Target, the ethyl tert-butyl ether degradation protein EthD from Alphaproteobacteria: MKMLALYTLPDDPVAFLAHYKAVHLPLVRKIPGLISANVTHVTRTLIGQDGNFLLAEMTFSDGEALKKALRSPENAAVGADAMGFAGKIITVMTGEVLDI

Starting antibody Fv, each chain numbered sequentially (H: marks heavy, L: marks light, and target residues have no prefix): VH: EVQLVESGGGLVQPGGSLRLSCAASGFTFSFFGMNWVRQAPGKGLEWVGEISSKARDSTTHYAESVKGRFTISRDDSKNSLYLQMNSLKTEDTAVYYCARADLLFFFGSGEKENDTPWGQGTTVTVSS VL: DIVMTQTPLSLSVTPGQPASISCKSSQSLQVFEGLTALNWVLQKPGQSPQRLIYELSDRASGVPDRFSGSGSGTDFTLKISRVEAEDVGVYYCMQYLDGLTFGQGTKLEIK

The two are predicted to dock like this:
């Protein structure tokens, strides 16, 4: 199971990444049951709607682990920080890894 | 502790107007969407409408029965939700409740601290 | 709109006996495996509604363990293992996946 955060282009990408690295990502790493957090900078849109900047993928072992994580005070801290620096540009989604 | 207190109900004639308020405390109000729910005498619970959080541009949606007559707004500096009711009809007679929306998926609601109680509601009576 | 349908609409139970209330949704309420956007709400006589069960099966604070919620996808059940006099009231299922919609309510009475 995954929690996905997609960010569109911020007004100041340098300030965004500085905050993300120094403040946001340390908070994310405290989320209970988190197996991995992979962060990808989108460099170019080859086809489709342009304007995406960063994709964060948080991996959990199963739906129960993700449910516990979403309910945690640690995730509440992540959400509060995200609203402060990226509230207008973030989309948060859940996903299942397909075995195909 | 999370609290929601509705006020502003009263007796009004058909065609009249009334403004309801909901005072919120015990949580960061601006992070959450809010809903209005009503219950006519002897009837079940009915959703009236919603307003999204500030980060989601405070976008509103309404039940078809009230669309065009009711307006939901919020003042995040006062931790307050409002329902402006215009062109009131007798079928709008109900107890009105405010309710916190489903942002629980994102903000980690904690089982005990996010067990939001319903308020006592505020009664609107539309009668000639 | 997600339509919620409750059965029965009225239930009369002898104290100490079990009770069961069914709720069906017109669409799956599953957000993902392990999380279902379904609540049960109780309105006791003369009182405001109160949350009884959230996220399918989790009891709200102060709710006795004789209340249990279960189900999958579109079919949900609230069970009371031993009905007590204080359990009288109207029980609603409620979805919060897309807006808020409620079942018609089930009035529980004591025989």
């Amino acid at each position: 199971m995954k929690m996905l955060a997609l960010y569109t282009l911020p007004d100041d990408p340098v300030a965004f990444l500085a905050h993300y690295k120094a403040v946001h990502l340390p908070l994310v790493r405290k989320i209970p049951g988190l197996i991995s957090a992979n962060v990808t900078h989108v460099t170019r849109t080859l086809i489709g709607q342009d304007g995406n900047f960063l994709l964060a993928e948080m991996t959990f072992s199963d739906g129960e682990a993700l449910k516990k994580a979403l309910r945690s005070p640690e995730n509440a801290a992540v959400g509060a920080d995200a609203m402060g620096f990226a509230g207008k540009i973030i989309t948060v989604m859940t996903g299942e890894v397909l075995d195909i | 502790e999370v609290q929601l207190v509705e006020s502003g109900g009263g007796l009004v004639q058909p065609g009249g107007s009334l403004r309801l308020s909901c005072a919120a405390s015990g949580f960061t109000f601006s992070f959450f969407g809010m809903n209005w729910v009503r219950q006519a005498p002897g009837k079940g619970l009915e959703w009236v409408g919603e307003i999204s959080s500030k980060a989601r541009d405070s976008t509103t949606h309404y039940a078809e029965s009230v669309k065009g007559r009711f307006t939901i707004s919020r003042d995040d500096s006062k931790n307050s939700l409002y329902l402006q009711m215009n062109s009131l009809k007798t079928e709008d007679t109900a107890v009105y409740y405010c309710a916190r929306a489903d942002l629980l998926f994102f903000f980690g609601s904690g089982e005990k601290e996010n067990d939001t109680p319903w308020g006592q509601g505020t009664t609107v009576t539309v009668s000639s | 709109d997600i339509v919620m349908t409750q059965t029965p609409l009225s239930l009369s139970v002898t104290p100490g006996q079990p009770a069961s209330i069914s709720c069906k949704s017109s669409q799956s309420l599953q957000v993902f495996e392990g999380l279902t956007a379904l609540n049960w709400v109780l309105q006791k006589p003369g009182q405001s509604p109160q949350r009884l069960i959230y996220e399918l099966s989790d009891r709200a604070s102060g709710v006795p363990d004789r209340f249990s919620g279960s189900g999958s996808g579109t079919d949900f059940t609230l069970k009371i293992s031993r009905v007590e006099a204080e359990d009288v009231g109207v029980y609603y299922c409620m979805q919060y996946l897309d807006g808020l919609t409620f079942g018609q309510g089930t009035k529980l009475e004591i025989k």

Every structure and binding outcome here is a prediction, and none has been measured.

## Candidate 1

Q: True or false: H:E111R/L:E33V would cost the binder some binding.

A: True, predicted binding falls, and the starting design remains the incumbent. H:E111 grazes R71, while L:E33 sits near the like-charged E96. Valine should remove one repulsion, but arginine may create another beside R71. The variant has no reliable pose, so the cause is uncertain.

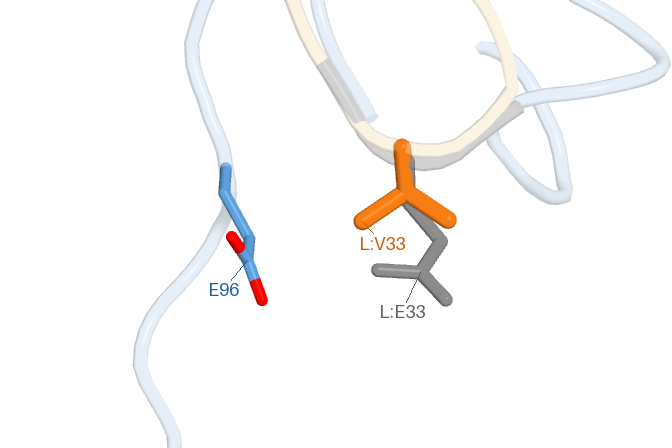
L:E33V near E96, with the old side chain gray, the new one orange and target residues blue. These views use one predicted model apiece and draw its polar contacts as dashes; only those that persist from model to model count as bonds in the text.

## Candidate 2

Q: Would you expect L:G34P to help this binder engage the target?

A: Yes, it is predicted to help, and it becomes the incumbent. In CDR-L1, glycine only brushes E64 and K67, whereas proline rests against both and against G63. Its ring adds contact surface and probably also steadies the loop.

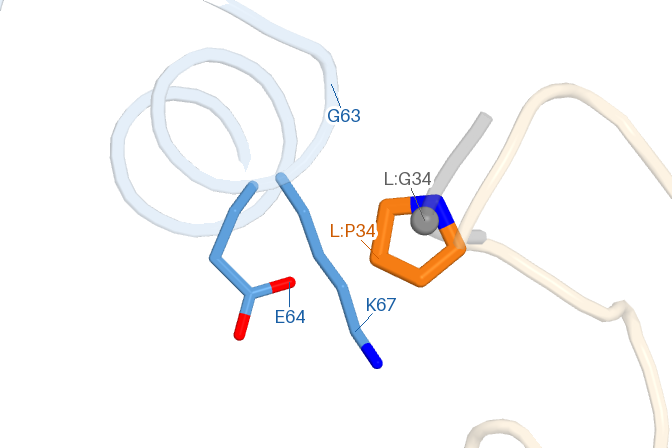
L:G34P beside G63, E64 and K67.

## Candidate 3

Q: Does the L:P34Y/L:L35D/L:D58E variant hold on more tightly?

A: Seemingly not; its predicted grip loosens greatly, and the incumbent stays. All three original residues meet K67: L:P34 and L:L35 through packing, L:D58 through a salt bridge. No dependable pose emerges afterward. Tyrosine may crowd the proline's site, and aspartate may forfeit leucine's nonpolar contact, but the effects cannot be separated.

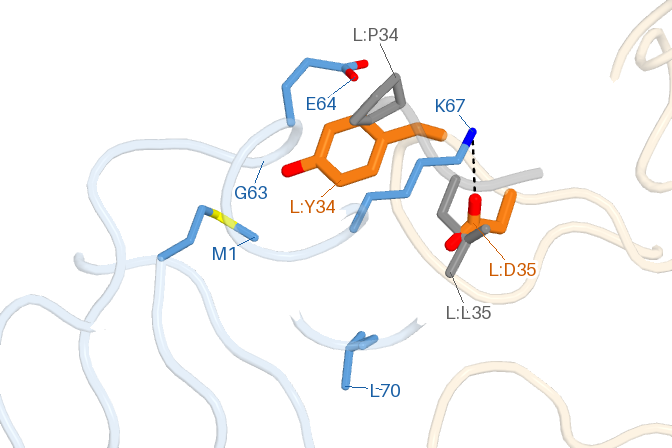
L:P34Y/L:L35D with M1, G63, E64, K67 and L70.

## Candidate 4

Q: Is the interaction likely to be reinforced by H:K54E/H:S109L/L:V31I?

A: Yes, it is reinforced in the model, and all three swaps carry forward. H:K54 hardly reaches K88, whereas H:E54 hydrogen-bonds to it through its own backbone. Removing a positive charge near that lysine plausibly helps. H:L109 skims L70 and R71 as serine does, and L:I31 gains a faint contact with T94. No swap earns sole credit.

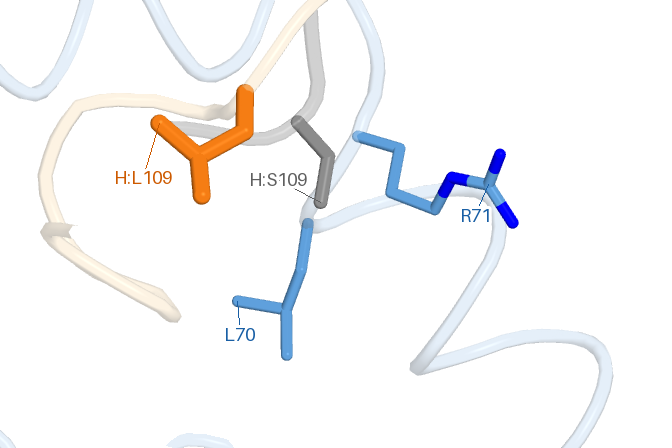
H:S109L beside L70 and R71.

## Candidate 5

Q: Is H:F31Y/H:S53Y/H:F106W expected to keep, gain or lose binding?

A: It is expected to keep about the same binding, so the incumbent stands. H:Y31 preserves the contacts with A80 and M83, and H:Y53 meets M83 more fully than serine does. H:W106 keeps V92 but gives up G79 and M83. Gains and losses from these larger side chains may cancel.

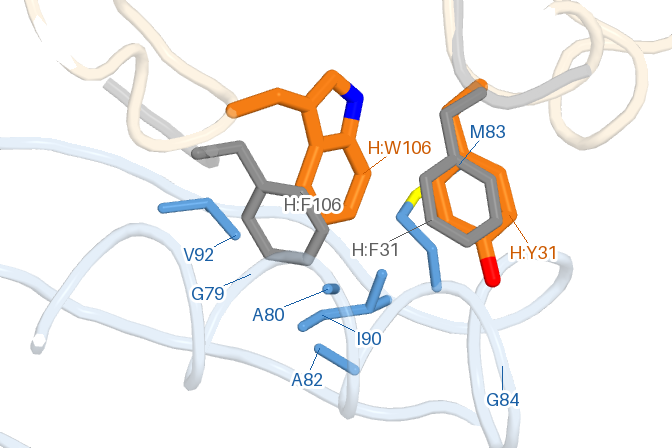
H:F106W/H:F31Y with target residues including G79, A80, M83 and V92.

## Candidate 6

Q: If H:G110P were the only difference from the incumbent, would binding remain the same?

A: Yes, computed binding is about the same, and the swap is not adopted. This CDR-H3 glycine lightly touches R71; proline instead leans on P73, while H:E111 gains a salt bridge to R71. The new contacts do not explain the lack of improvement.

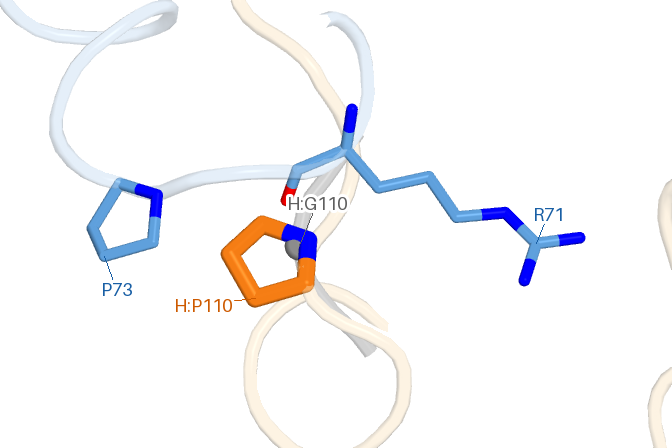
H:G110P beside R71 and P73.

## Candidate 7

Q: True or false: H:F106Y/H:G108L/L:F32P would cost the binder some binding.

A: True, the predicted loss is large, and the incumbent stays. L:F32 nestles among M1, G63, L66, K67, L70 and T94, a site that proline probably cannot fill. The heavy-chain swaps add a hydroxyl near G79, M83 and V92, and bulk near L70, N75 and A76. With no trustworthy pose, any of the three could contribute.

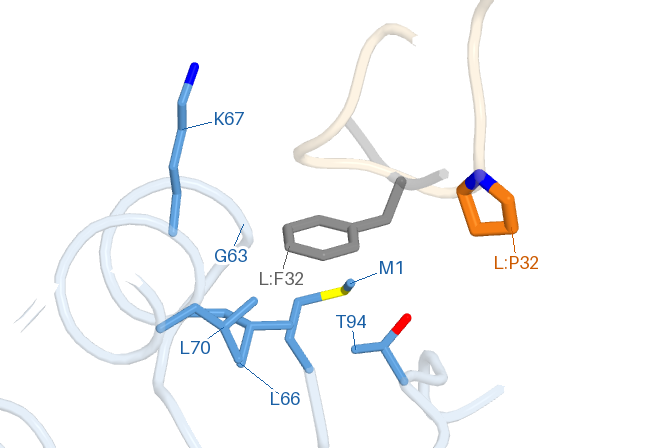
L:F32P among M1, G63, L66, K67, L70 and T94.

## Candidate 8

Q: Would you expect H:E54K/H:L109S/L:P34E to help engagement?

A: No, it is predicted to hinder engagement severely and is discarded. Two swaps undo part of candidate 4, including the glutamate whose backbone bonds to K88. The third replaces the proline lying against G63 and E64 with an acid that E64 could repel. Charge mismatch is plausible at both sites, though no settled pose confirms it.

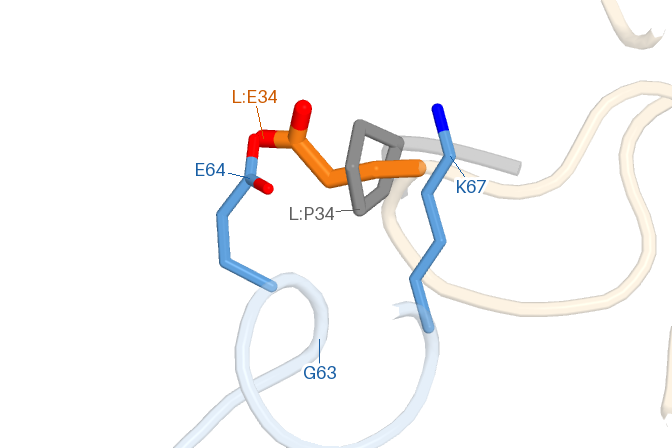
L:P34E near G63, E64 and K67, with the variant overlaid on the earlier design's pose.

## Candidate 9

Q: Does the H:D57N/L:F32S variant hold the target more tightly?

A: Seemingly not; its modelled grip is far weaker, and the incumbent holds. Asparagine lacks the charge that pairs H:D57 with K88, and serine lacks the broad nonpolar face of L:F32. The variant cannot be placed reliably, and either loss, or both, could be responsible.

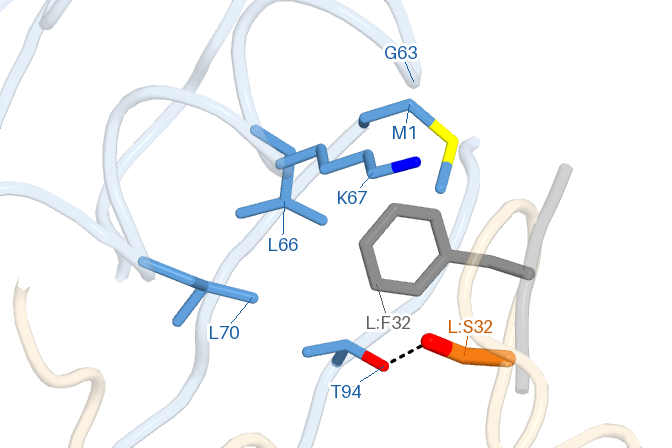
L:F32S among M1, G63, L66, K67, L70 and T94.

## Candidate 10

Q: Is the interaction likely to be reinforced by H:A55N/H:F105I/L:P34Y?

A: No, it is predicted to be badly undermined, and nothing carries forward. In the incumbent, H:A55 meets G87, H:F105 has no lasting target contact, and L:P34 lies against G63 and E64. The variant finds no convincing pose. Tyrosine at L:34 now features in two large losses, suggesting a poor fit, although neither isolates it.

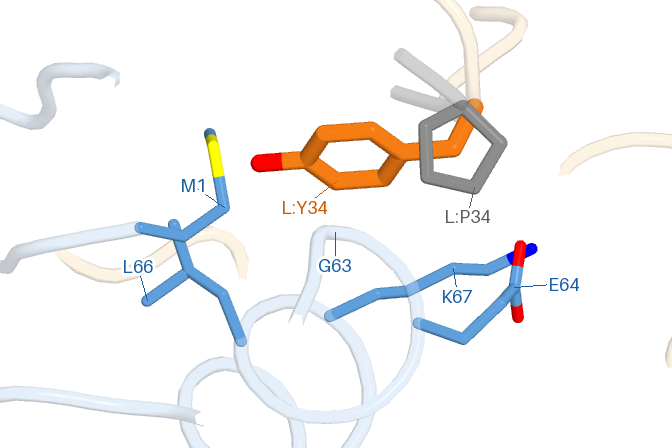
L:P34Y with M1, G63, E64, L66 and K67.

## Candidate 11

Q: Should we expect H:D57E/H:F107L/L:D58Y to keep, gain or lose binding?

A: It is expected to lose binding, leaving the incumbent in place. H:E57 keeps its charge yet loses the K88 salt bridge, hinting that length matters. H:F107 contacts G79 and M83, whereas leucine shifts to L70 and R71. L:Y58 trades salt bridges with K67 and R71 for packing against both and a hydrogen bond to K67. Nearby, L:E55 gains a bridge to K67, while L:Y54 loses its packing against R71.

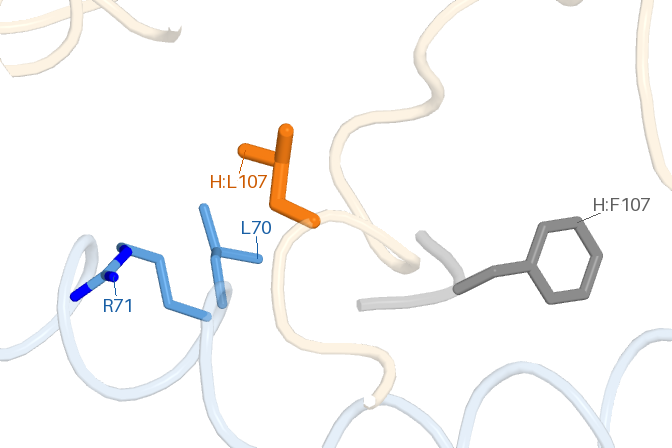
H:F107L near L70 and R71, with the old binder overlaid on the new pose.

## Candidate 12

Q: If H:S53V/H:L103W/L:Q30L were the only difference from the incumbent, would binding remain the same?

A: No, predicted binding increases, making this the incumbent. None of the new side chains touches the target consistently, so direct contacts do not explain the gain. Elsewhere, H:R56 settles against M83 and L:E55 pairs with K67, while H:F31 leaves M83 and H:A55 leaves G87. The swaps may act by repositioning the loops.

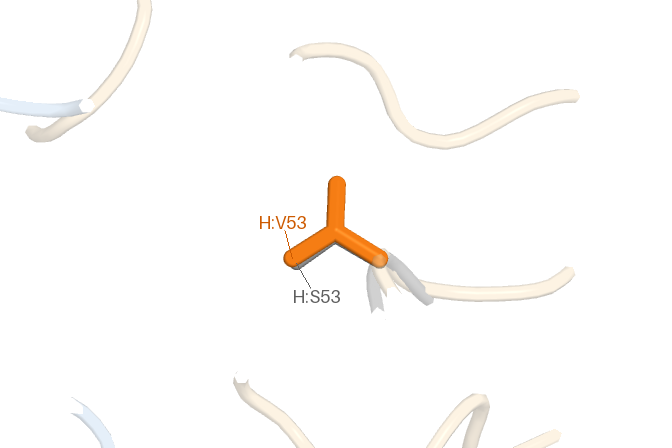
H:S53V, with the old binder overlaid on the new pose and no target residue close enough to draw.

## Candidate 13

Q: True or false: H:F105L/H:N114D/L:F32N would cost the binder some binding.

A: True, computed binding drops sharply, and the incumbent stays. L:N32 hydrogen-bonds to T94 but loses phenylalanine's extensive packing, probably a poor exchange. H:L105 keeps only a glancing contact with V92, and H:114 stays off the target. Other shifts may matter too: H:A55 and H:R56 leave M83 and H:F106 leaves V92, though H:A55 gains G87 and H:L109 gains A76.

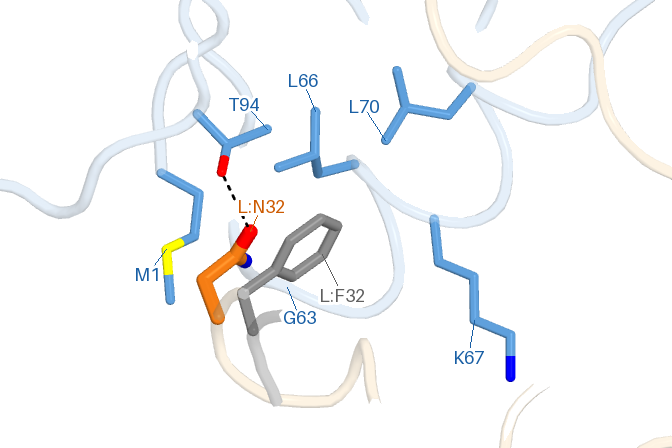
L:F32N among M1, G63, L66, K67, L70 and T94.

## Candidate 14

Q: Would you expect H:G110P/L:S57T to help this binder engage the target?

A: Yes, modelled engagement improves, and both swaps are kept. Where glycine brushes R71 and P73, H:P110 accepts a backbone hydrogen bond from R71. H:L104 now meets A76 and H:F105 meets G79 and A80, although L:D58 loses its bridge to R71. Neither residue at L:57 makes steady contact. Because H:G110P alone is neutral in candidate 6, the gain may depend on L:S57T or on the swaps adopted since.

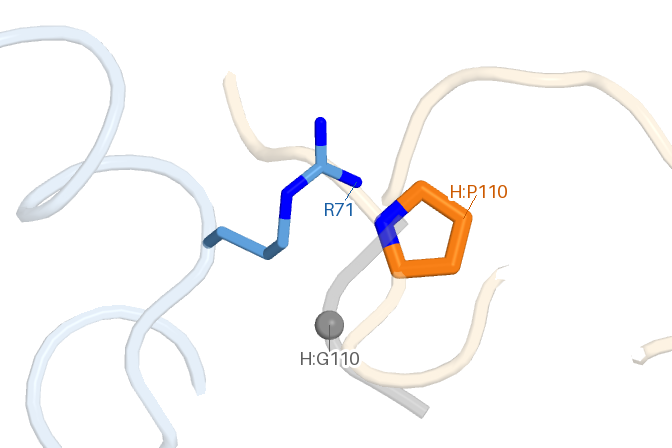
H:G110P beside R71, with the old binder overlaid on the new pose.

## Candidate 15

Q: Does the H:F106G/L:E33D variant hold on more tightly?

A: Seemingly yes; its predicted grip tightens, and it becomes the incumbent. H:F106 no longer contacts the target steadily, so removing its ring sacrifices no stable interface packing, and glycine adds none. L:D33 grazes G63 and E64 just as glutamate does. The contacts leave this gain unexplained.

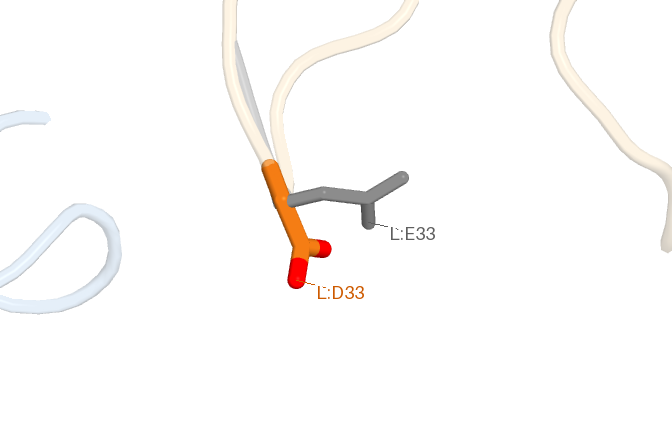
L:E33D, with no target residue close enough to draw.

## The resulting design

Candidate 15 is the overall best, with a confidently modelled interface and far better predicted binding than the start. It carries H:S53V/H:K54E/H:L103W/H:F106G/H:S109L/H:G110P and L:Q30L/L:V31I/L:E33D/L:G34P/L:S57T.

Final sequence: VH: EVQLVESGGGLVQPGGSLRLSCAASGFTFSFFGMNWVRQAPGKGLEWVGEISVEARDSTTHYAESVKGRFTISRDDSKNSLYLQMNSLKTEDTAVYYCARADWLFGFGLPEKENDTPWGQGTTVTVSS VL: DIVMTQTPLSLSVTPGQPASISCKSSQSLLIFDPLTALNWVLQKPGQSPQRLIYELTDRASGVPDRFSGSGSGTDFTLKISRVEAEDVGVYYCMQYLDGLTFGQGTKLEIK

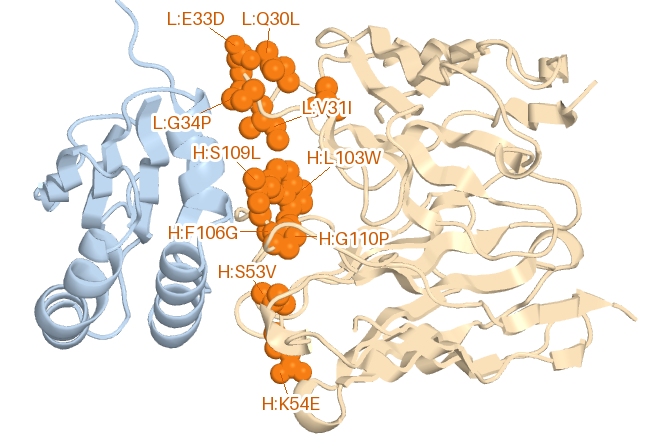
The final complex, with the target pale blue, the binder pale orange and side chains that differ from the start as orange spheres.

## What this target wants

In CDR-L1, the predictions favor phenylalanine at L:32, seated among M1, L66, L70 and their neighbors, and a compact proline at L:34 against G63 and E64. That proline is the only gain traced to a single swap.

They also favor acids facing the target's basic residues: H:D57 at K88, L:E55 at K67 and R71, and L:D58 at K67.

The nonpolar surface suits hydrophobic heavy-chain residues: H:F31 at A80, H:A55 at M83, H:L104 at A76, H:F105 across G79, A80 and M83, and H:F107 at G79 and V92. Hydrogen bonds complete the fit, linking H:R56 to the backbones of G87 and I90, and the backbones of H:L109 and H:P110 to L70 and R71, respectively.

The predictions argue against small or polar residues at L:32, tyrosine or glutamate at L:34, and replacing the aspartates at H:57 or L:58, although each warning rests on combined swaps. Larger aromatics around M83 bring no predicted gain, and H:106 needs no ring in the final loop.